Minibinder variants against a Prolixibacteraceae HEAT repeat protein

The target is a HEAT repeat-containing protein from Prolixibacteraceae, possibly one domain of it.

Target sequence: MNKTKINQAIKTQLFSADKDQVLTALNKLKESGNKDYLPILFELMVAGCETEVEKQIQKLLGTVKDKETIPVFINALQEEHFKPIRKNIATSCWQNGLDFSDDIEVFVDLVINDNWETAFEAFTVIDNMEHFPSAEVMKPIKLKIARALKVADERRAYMLEELLKLST

Starting binder: SKLREFRNPDVAVLADYLDQMLQATADEDDARFERAKGQFEDTLERFERENPGDEEAAAITRQAKHSLTAALFVQFYAIRARQ

Computed backbone of the complex, before any changes:
């Protein structure tokens, strides 16, 4: 069995200059998509797709349920190439409801270091977590948050104070 | 409101309380804000309890928490600006 998970016809449609072809392909991914399409969707967003296309990509990313996509989202949040769309990626992470708790520090770093809009989305991911790592894992993360709070502006400080209350 | 896009009667109630919170912030009526916030939170808790395992309900809950947090931030900032 061929292990290539990308349908080349769908890929060709995703990169079409014709908006209707792109939207048709996105609709097909609702039923036949897999984790291998995620980097392609991120590329479309970073390249500056039309608003309607971006809206449909965001909607699709917000409904992803395959836990094997978790490393794909996490790696994308750490890739410099995808910096312009970190807000969109972080929004997807709380919208889809996947369990990112093992990667909580990636989101803590976004709250501390990224622009306000991305920081707020990352905060939402953490705020929605049903589980947290052990106290041993959380202790150094809480120390990082406390240090960041000492130099934070007012908006960031609000979020960081709330994060310190989690898992108490 | 993103909440109203879900087309669910319980969501309409949540959206109404959220609107009341935002209006209370605009009116600088902190007591009304706290009442609407409490009503929003109570409604959301009941919604979660009554819809276990429902993916649409879970998606609504995640959006509601995001919207609540945004409203709390707007209120926090508005209070600071008055001082």
């Amino acid at each position: 069995m061929n292990k290539t998970k990308i349908n080349q016809a769908i890929k060709t449609q995703l990169f079409s200059a014709d908006k209707d072809q792109v939207l048709t392909a996105l609709n097909k991914l609702k039923e036949s998509g897999n984790k291998d399409y995620l980097p392609i969707l991120f590329e479309l967003m970073v390249a500056g797709c039309e608003t309607e296309v971006e809206k449909q990509i965001q909607k699709l990313l917000g409904t992803v349920k395959d836990k094997e996509t978790i490393p794909v989202f996490i790696n994308a949040l750490q890739e410099e190439h995808f910096k312009p769309i970190r807000k969109n990626i972080a929004t997807s992470c709380w919208q889809n409801g996947l369990d990112f708790s093992d990667d909580i520090e990636v989101f803590v770093d976004l709250v501390i270091n990224d622009n306000w809009e991305t920081a707020f989305e990352a905060f939402t991911v953490i705020d929605n977590m049903e589980h947290f790592p052990s106290a041993e894992v959380m202790k150094p993360i809480k120390l990082k948050i406390a240090r960041a709070l000492k130099v934070a502006d007012e908006r960031r400080a609000y979020m960081l104070e709330e994060l310190l209350k989690l898992s108490t | 409101s993103k909440l109203r896009e879900f087309r669910n009667p319980d969501v309409a109630v949540l959206a109404d309380y959220l609107d009341q919170m935002l209006q209370a912030t605009a009116d600088e009526d902190d007591a009304r804000f706290e009442r609407a916030k409490g009503q929003f939170e109570d409604t959301l808790e009941r919604f979660e309890r009554e819809n276990p395992g429902d993916e649409e309900a879970a998606a609504i809950t995640r959006q509601a928490k995001h919207s609540l947090t945004a409203a709390l931030f707007v209120q926090f900032y508005a209070i600071r600006a008055r001082q």

All structures and binding changes here are computed rather than measured, and reflect how a structure prediction model rates each variant's interface.

The first candidate changes F to I at position 76 of the binder, where the ring rests against target Y158. The predicted effect is positive, and this becomes the current lead. I76 only grazes target E154, but binder R62 gains contact with target N128 and binder Y77 gains a hydrogen bond to target R155. The benefit may therefore be indirect.

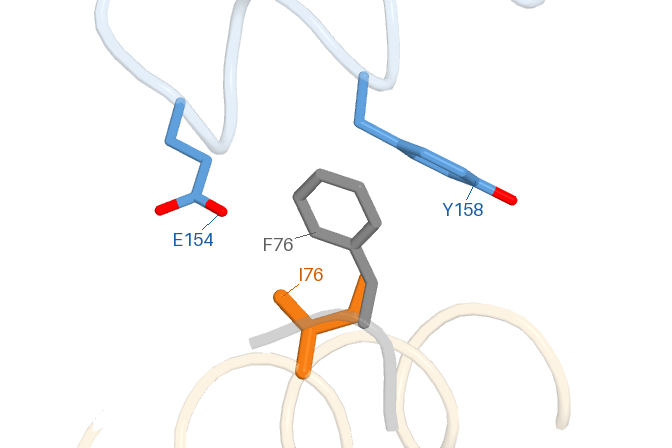
F to I at position 76 near target E154 and Y158, with the old side chain gray, the new one orange and target residues blue. Here and below, any dashes link polar atoms that lie close in one sampled model; the text counts only contacts that most of the models share.

Next is T to E at position 69, whose threonine lies against target F120. The modelled interaction gets much weaker. E69 still touches F120 but sits near the negative charge of target D127, and both contacts just gained disappear. Charge repulsion is a likely cause.

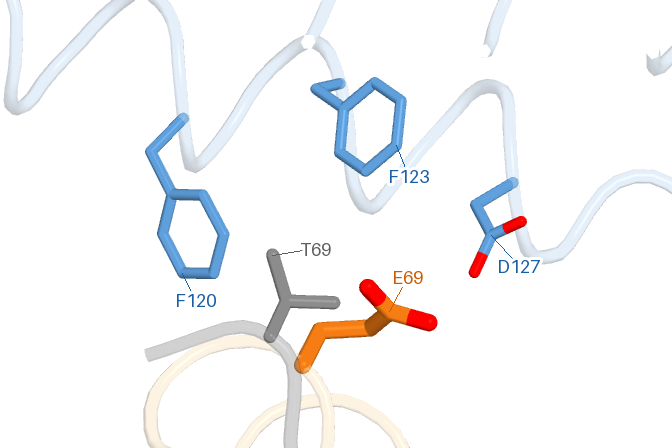
T to E at position 69, with target F120, F123 and D127.

R to T at position 62 replaces an arginine that hydrogen bonds to the backbone of target W94 and Q95, contacts W94, G97 and N128, and lies near the positive target K65. This candidate is far inferior by the score. The model cannot place it reliably, probably because threonine is too short to reach those backbone groups.

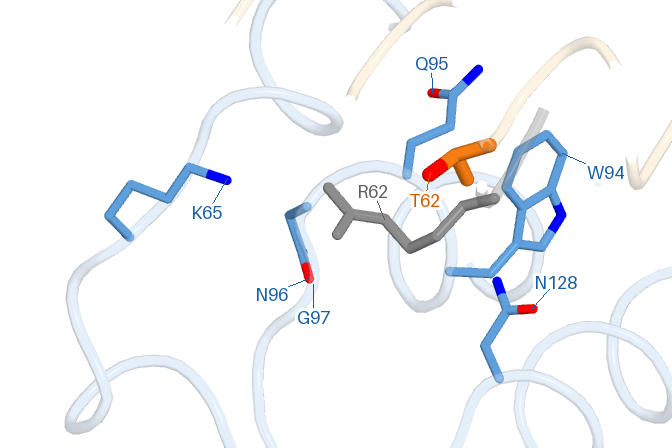
R to T at position 62, with target W94, Q95, G97 and N128.

One candidate combines I to F at position 76 with Y to T at position 77. I76 grazes target E154, while Y77 leans on target R155 and hydrogen bonds to it. The predicted effect is about neutral, and the current lead stays. F76 contacts target E154 and Y158, T77 hardly reaches R155, and binder R62 and F73 lose touch with target N128 and F120, respectively. Gains and losses may cancel.

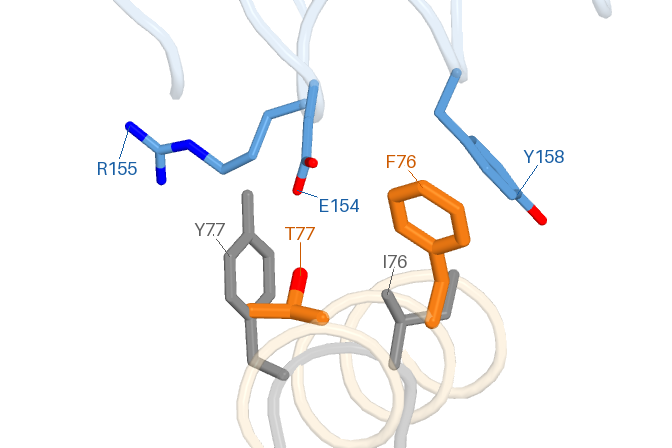
I to F at position 76 and Y to T at position 77, with target E154, R155 and Y158.

R to V at position 62 puts a small hydrophobic residue where arginine bonds to the backbone of target W94 and Q95. It is predicted to be very harmful. No dependable binding mode emerges, plausibly because a valine side chain cannot donate hydrogen bonds.

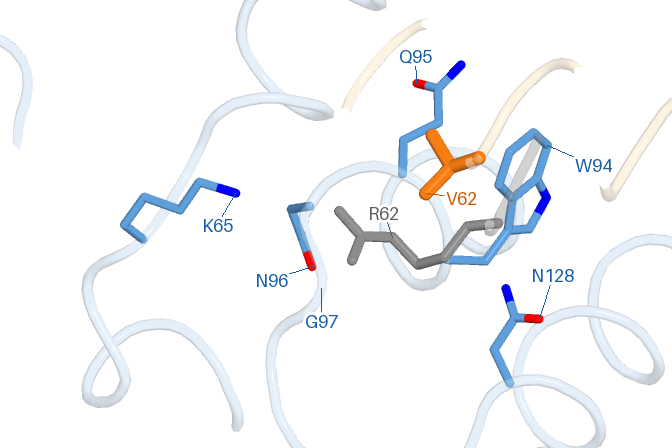
R to V at position 62, with target W94, Q95, G97 and N128.

E to L at position 55 comes together with K to G at position 65. Binder E55 forms a salt bridge with target K65, and the binder's own K65 brushes target D127 and N128. The candidate is expected to be a much weaker binder, and its placement is uncertain. Leucine cannot form the salt bridge and glycine tends to loosen helices, so either or both could be responsible.

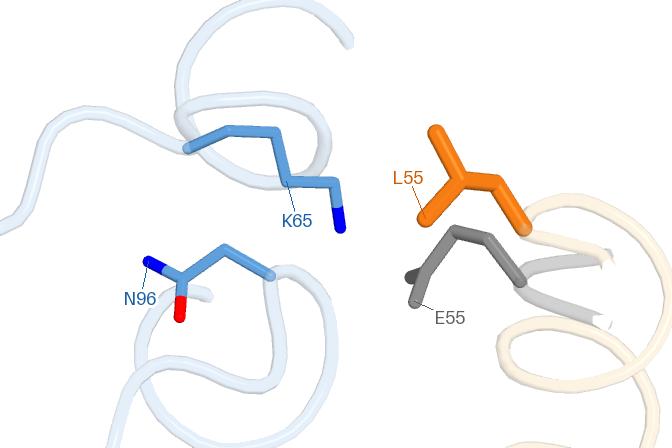
E to L at position 55, with target K65 and N96.

R to E at position 62 reverses the charge of the residue that bonds to target W94 and Q95, near target K65. The predicted effect is strongly negative, with no trustworthy arrangement of the complex. Glutamate might attract that lysine, but it cannot donate hydrogen bonds to backbone carbonyls, which appears to matter more.

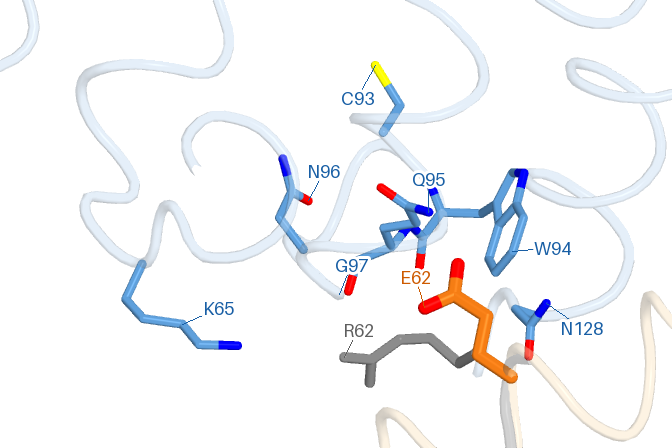
R to E at position 62, overlaid on the earlier design's pose, with target K65, W94 and Q95.

H to T at position 66 replaces a histidine that sits among target W94, F120, E121 and T124 and hydrogen bonds to E121. The modelled interaction weakens sharply, and the binder's position is unresolved. Threonine probably cannot fill the space or reach E121.

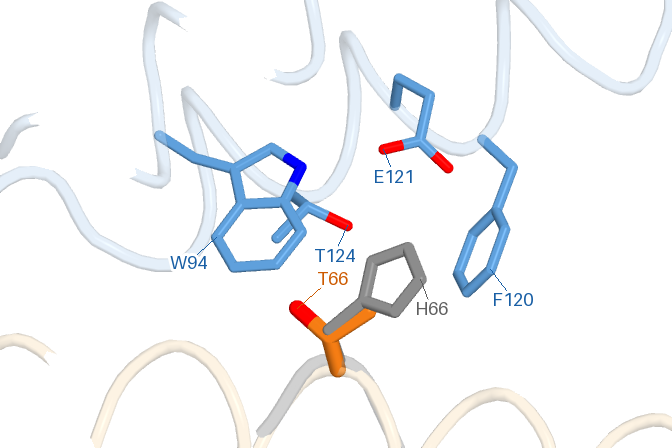
H to T at position 66, overlaid on the earlier design's pose, with target W94, F120, E121 and T124.

V to A at position 11 alters the binder's second helix, at a site without consistent target contact. The substitution is predicted to be helpful and joins the current lead. A11 makes no consistent contact either, so the contacts do not explain the gain.

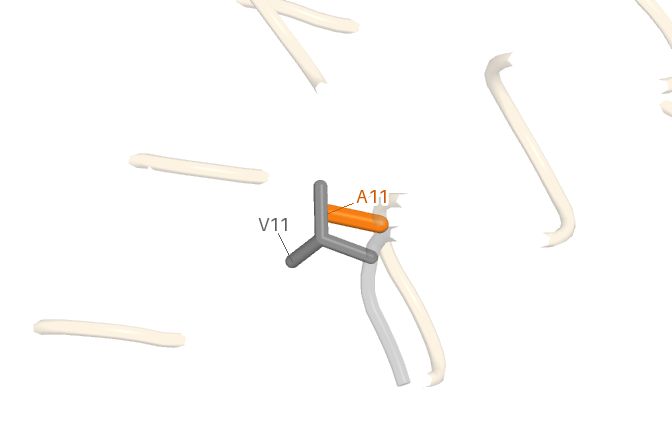
V to A at position 11, with no target residue close enough to draw.

I to R at position 76 replaces an isoleucine that now rests on target Y158. The candidate is inferior by the score and is set aside. R76 keeps that contact and adds a salt bridge to target E161, so the contacts offer no clear reason. The ion pair may not repay the cost of restraining a long, flexible side chain.

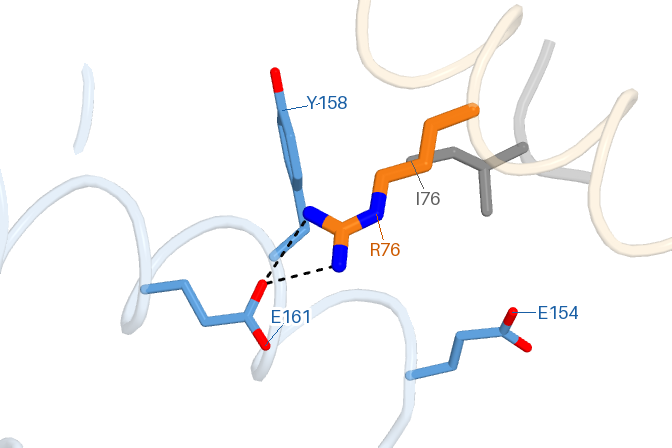
I to R at position 76, with target E154, Y158 and E161.

H to Y at position 66 enlarges the ring held among target W94, F120, E121 and T124. The predicted effect is negative, so histidine stays. Tyrosine touches the same residues and also hydrogen bonds to E121, which suggests that a polar ring can occupy the site but that the larger one fits less well.

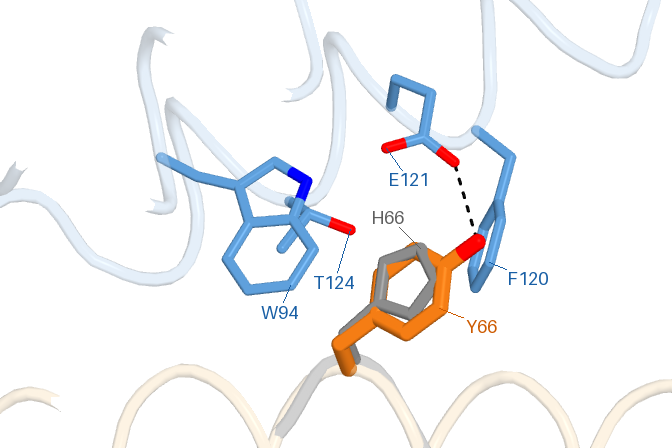
H to Y at position 66, with target W94, F120, E121 and T124.

H to I at position 66 exchanges the same histidine, with its bond to target E121, for a branched hydrocarbon. A far weaker binder is expected, and the model finds no convincing placement. Like threonine, isoleucine lacks a flat ring with a donor that can reach E121, so hydrophobicity alone seems insufficient.

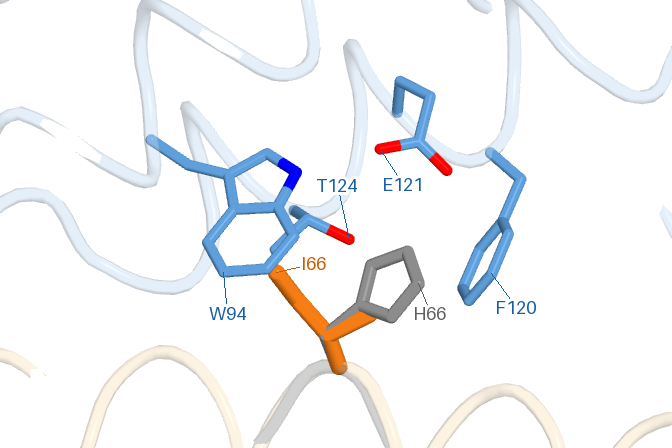
H to I at position 66, overlaid on the earlier design's pose, with target W94, F120, E121 and T124.

E to R at position 55 reverses the binder's side of the salt bridge with target K65. It is predicted to be harmless but offers no clear gain, and the current lead is unchanged. R55 only skims that lysine. The bridge thus looks dispensable, which casts suspicion on the glycine in the earlier pair without proving its role.

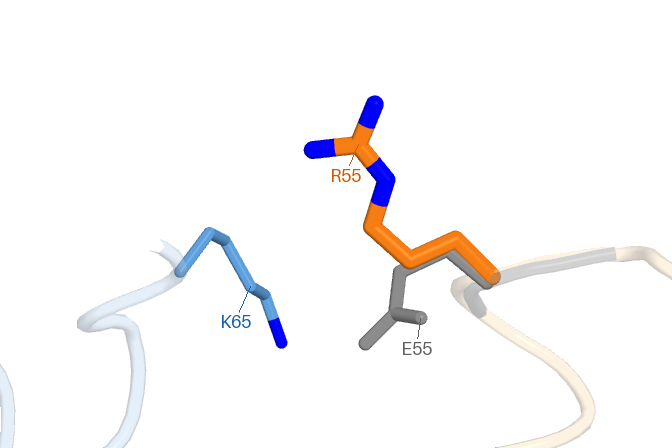
E to R at position 55, with target K65.

L to I at position 72 is paired with R to V at position 80. L72 scarcely reaches target Y158, while R80 lies against target E154 and forms a salt bridge with it. The modelled interaction gets stronger, and both substitutions enter the current lead. I72 settles against Y158, and V80 touches E154 without the bridge. Closer packing on the tyrosine may help, but neither substitution is tested alone.

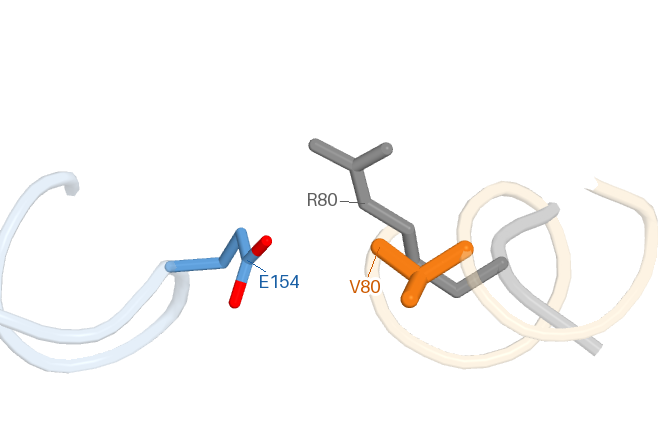
R to V at position 80, with target E154.

Y to D at position 77 replaces a tyrosine that, in the current lead, has no lasting target contact. This candidate is superior by the score and is carried forward. D77 forms a salt bridge with target R155, the likely source of the gain. Nearby, binder I76 picks up target E154 and binder F73 loses target Y158.

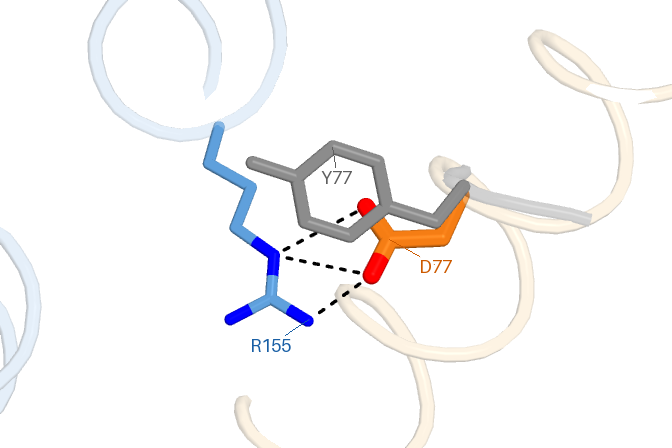
Y to D at position 77, with target R155.

R to Q at position 62 accompanies I to E at position 76. R62 bonds to the backbone of target W94 and Q95, and I76 lies against target E154 and Y158. The pair is predicted to be very harmful, leaving the binding mode uncertain. Losing the arginine could suffice, given the other substitutions there, though E76 might also repel target E154.

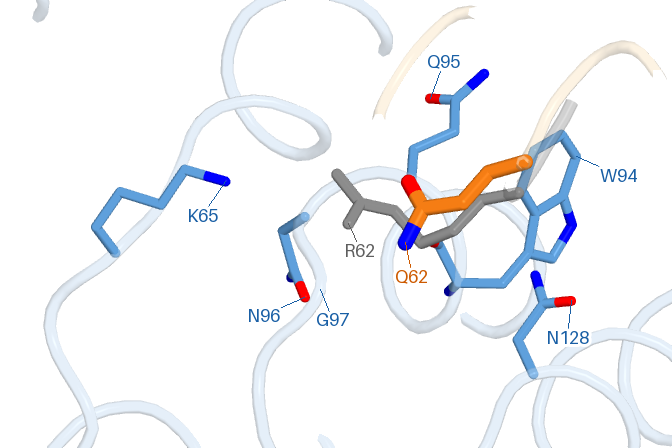
R to Q at position 62, with target W94, Q95, G97 and N128.

F to W at position 73 enlarges a ring nestled among target W116, F120, R155 and M159. The modelled interaction becomes much weaker. Tryptophan touches the same residues, so the contacts alone do not account for the drop. The pocket may be too tight for it.

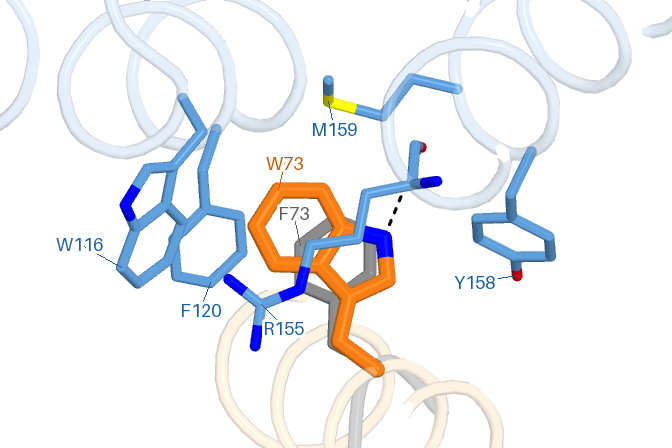
F to W at position 73, with target W116, F120, R155, Y158 and M159.

S to D at position 67 adds a charge where serine makes no regular target contact. Predicted binding is essentially unchanged, and the substitution is not kept. D67 also has no regular partner, while binder Q63 gains contact with target W94 and binder H66 loses its packing against target E121. These shifts may be minor or may offset each other.

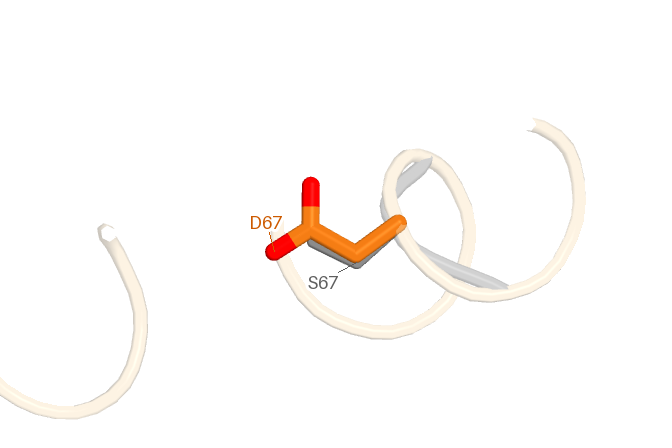
S to D at position 67, with no target residue close enough to draw.

The best design carries V to A at position 11, L to I at position 72, F to I at position 76, Y to D at position 77 and R to V at position 80. It is expected to be a much stronger binder than the start, and its interface is modelled with confidence.

Final sequence: SKLREFRNPDAAVLADYLDQMLQATADEDDARFERAKGQFEDTLERFERENPGDEEAAAITRQAKHSLTAAIFVQIDAIVARQ

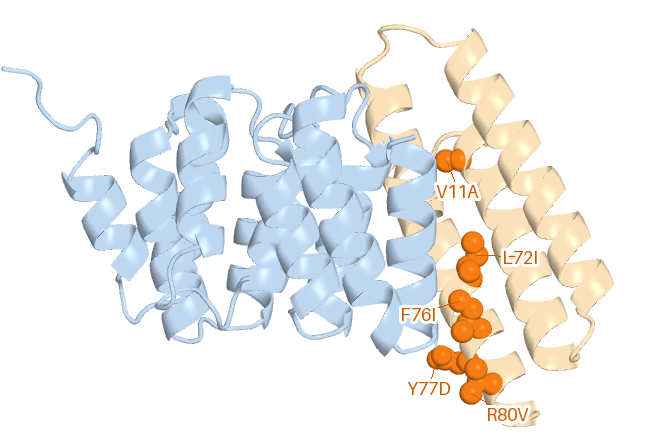
The whole final complex, with the target pale blue, the binder pale orange and side chains that differ from the start as orange spheres.

The predictions favor an interface carried by the binder's fourth helix, above all at positions 62, 66 and 73. Position 62 calls for arginine, which reaches the backbone of target W94 and Q95. Position 66 prefers histidine, a compact ring that fits beside target W94 and F120 and bonds to E121. Position 73 prefers phenylalanine to tryptophan among target W116, F120, R155 and M159. Further along, the predictions favor isoleucine at 76 and aspartate at 77, the latter opposite target R155, together with the pair of isoleucine at 72 and valine at 80 against target Y158 and E154. Alanine at 11 is favored for unclear reasons, and positions 55 and 67 tolerate the charge changes tried.

The predictions argue against replacing binder R62, removing or enlarging the ring at 66, enlarging the ring at 73, and placing an acid at 69 near target D127. An added salt bridge is no guarantee of a predicted gain, as arginine at 76 shows.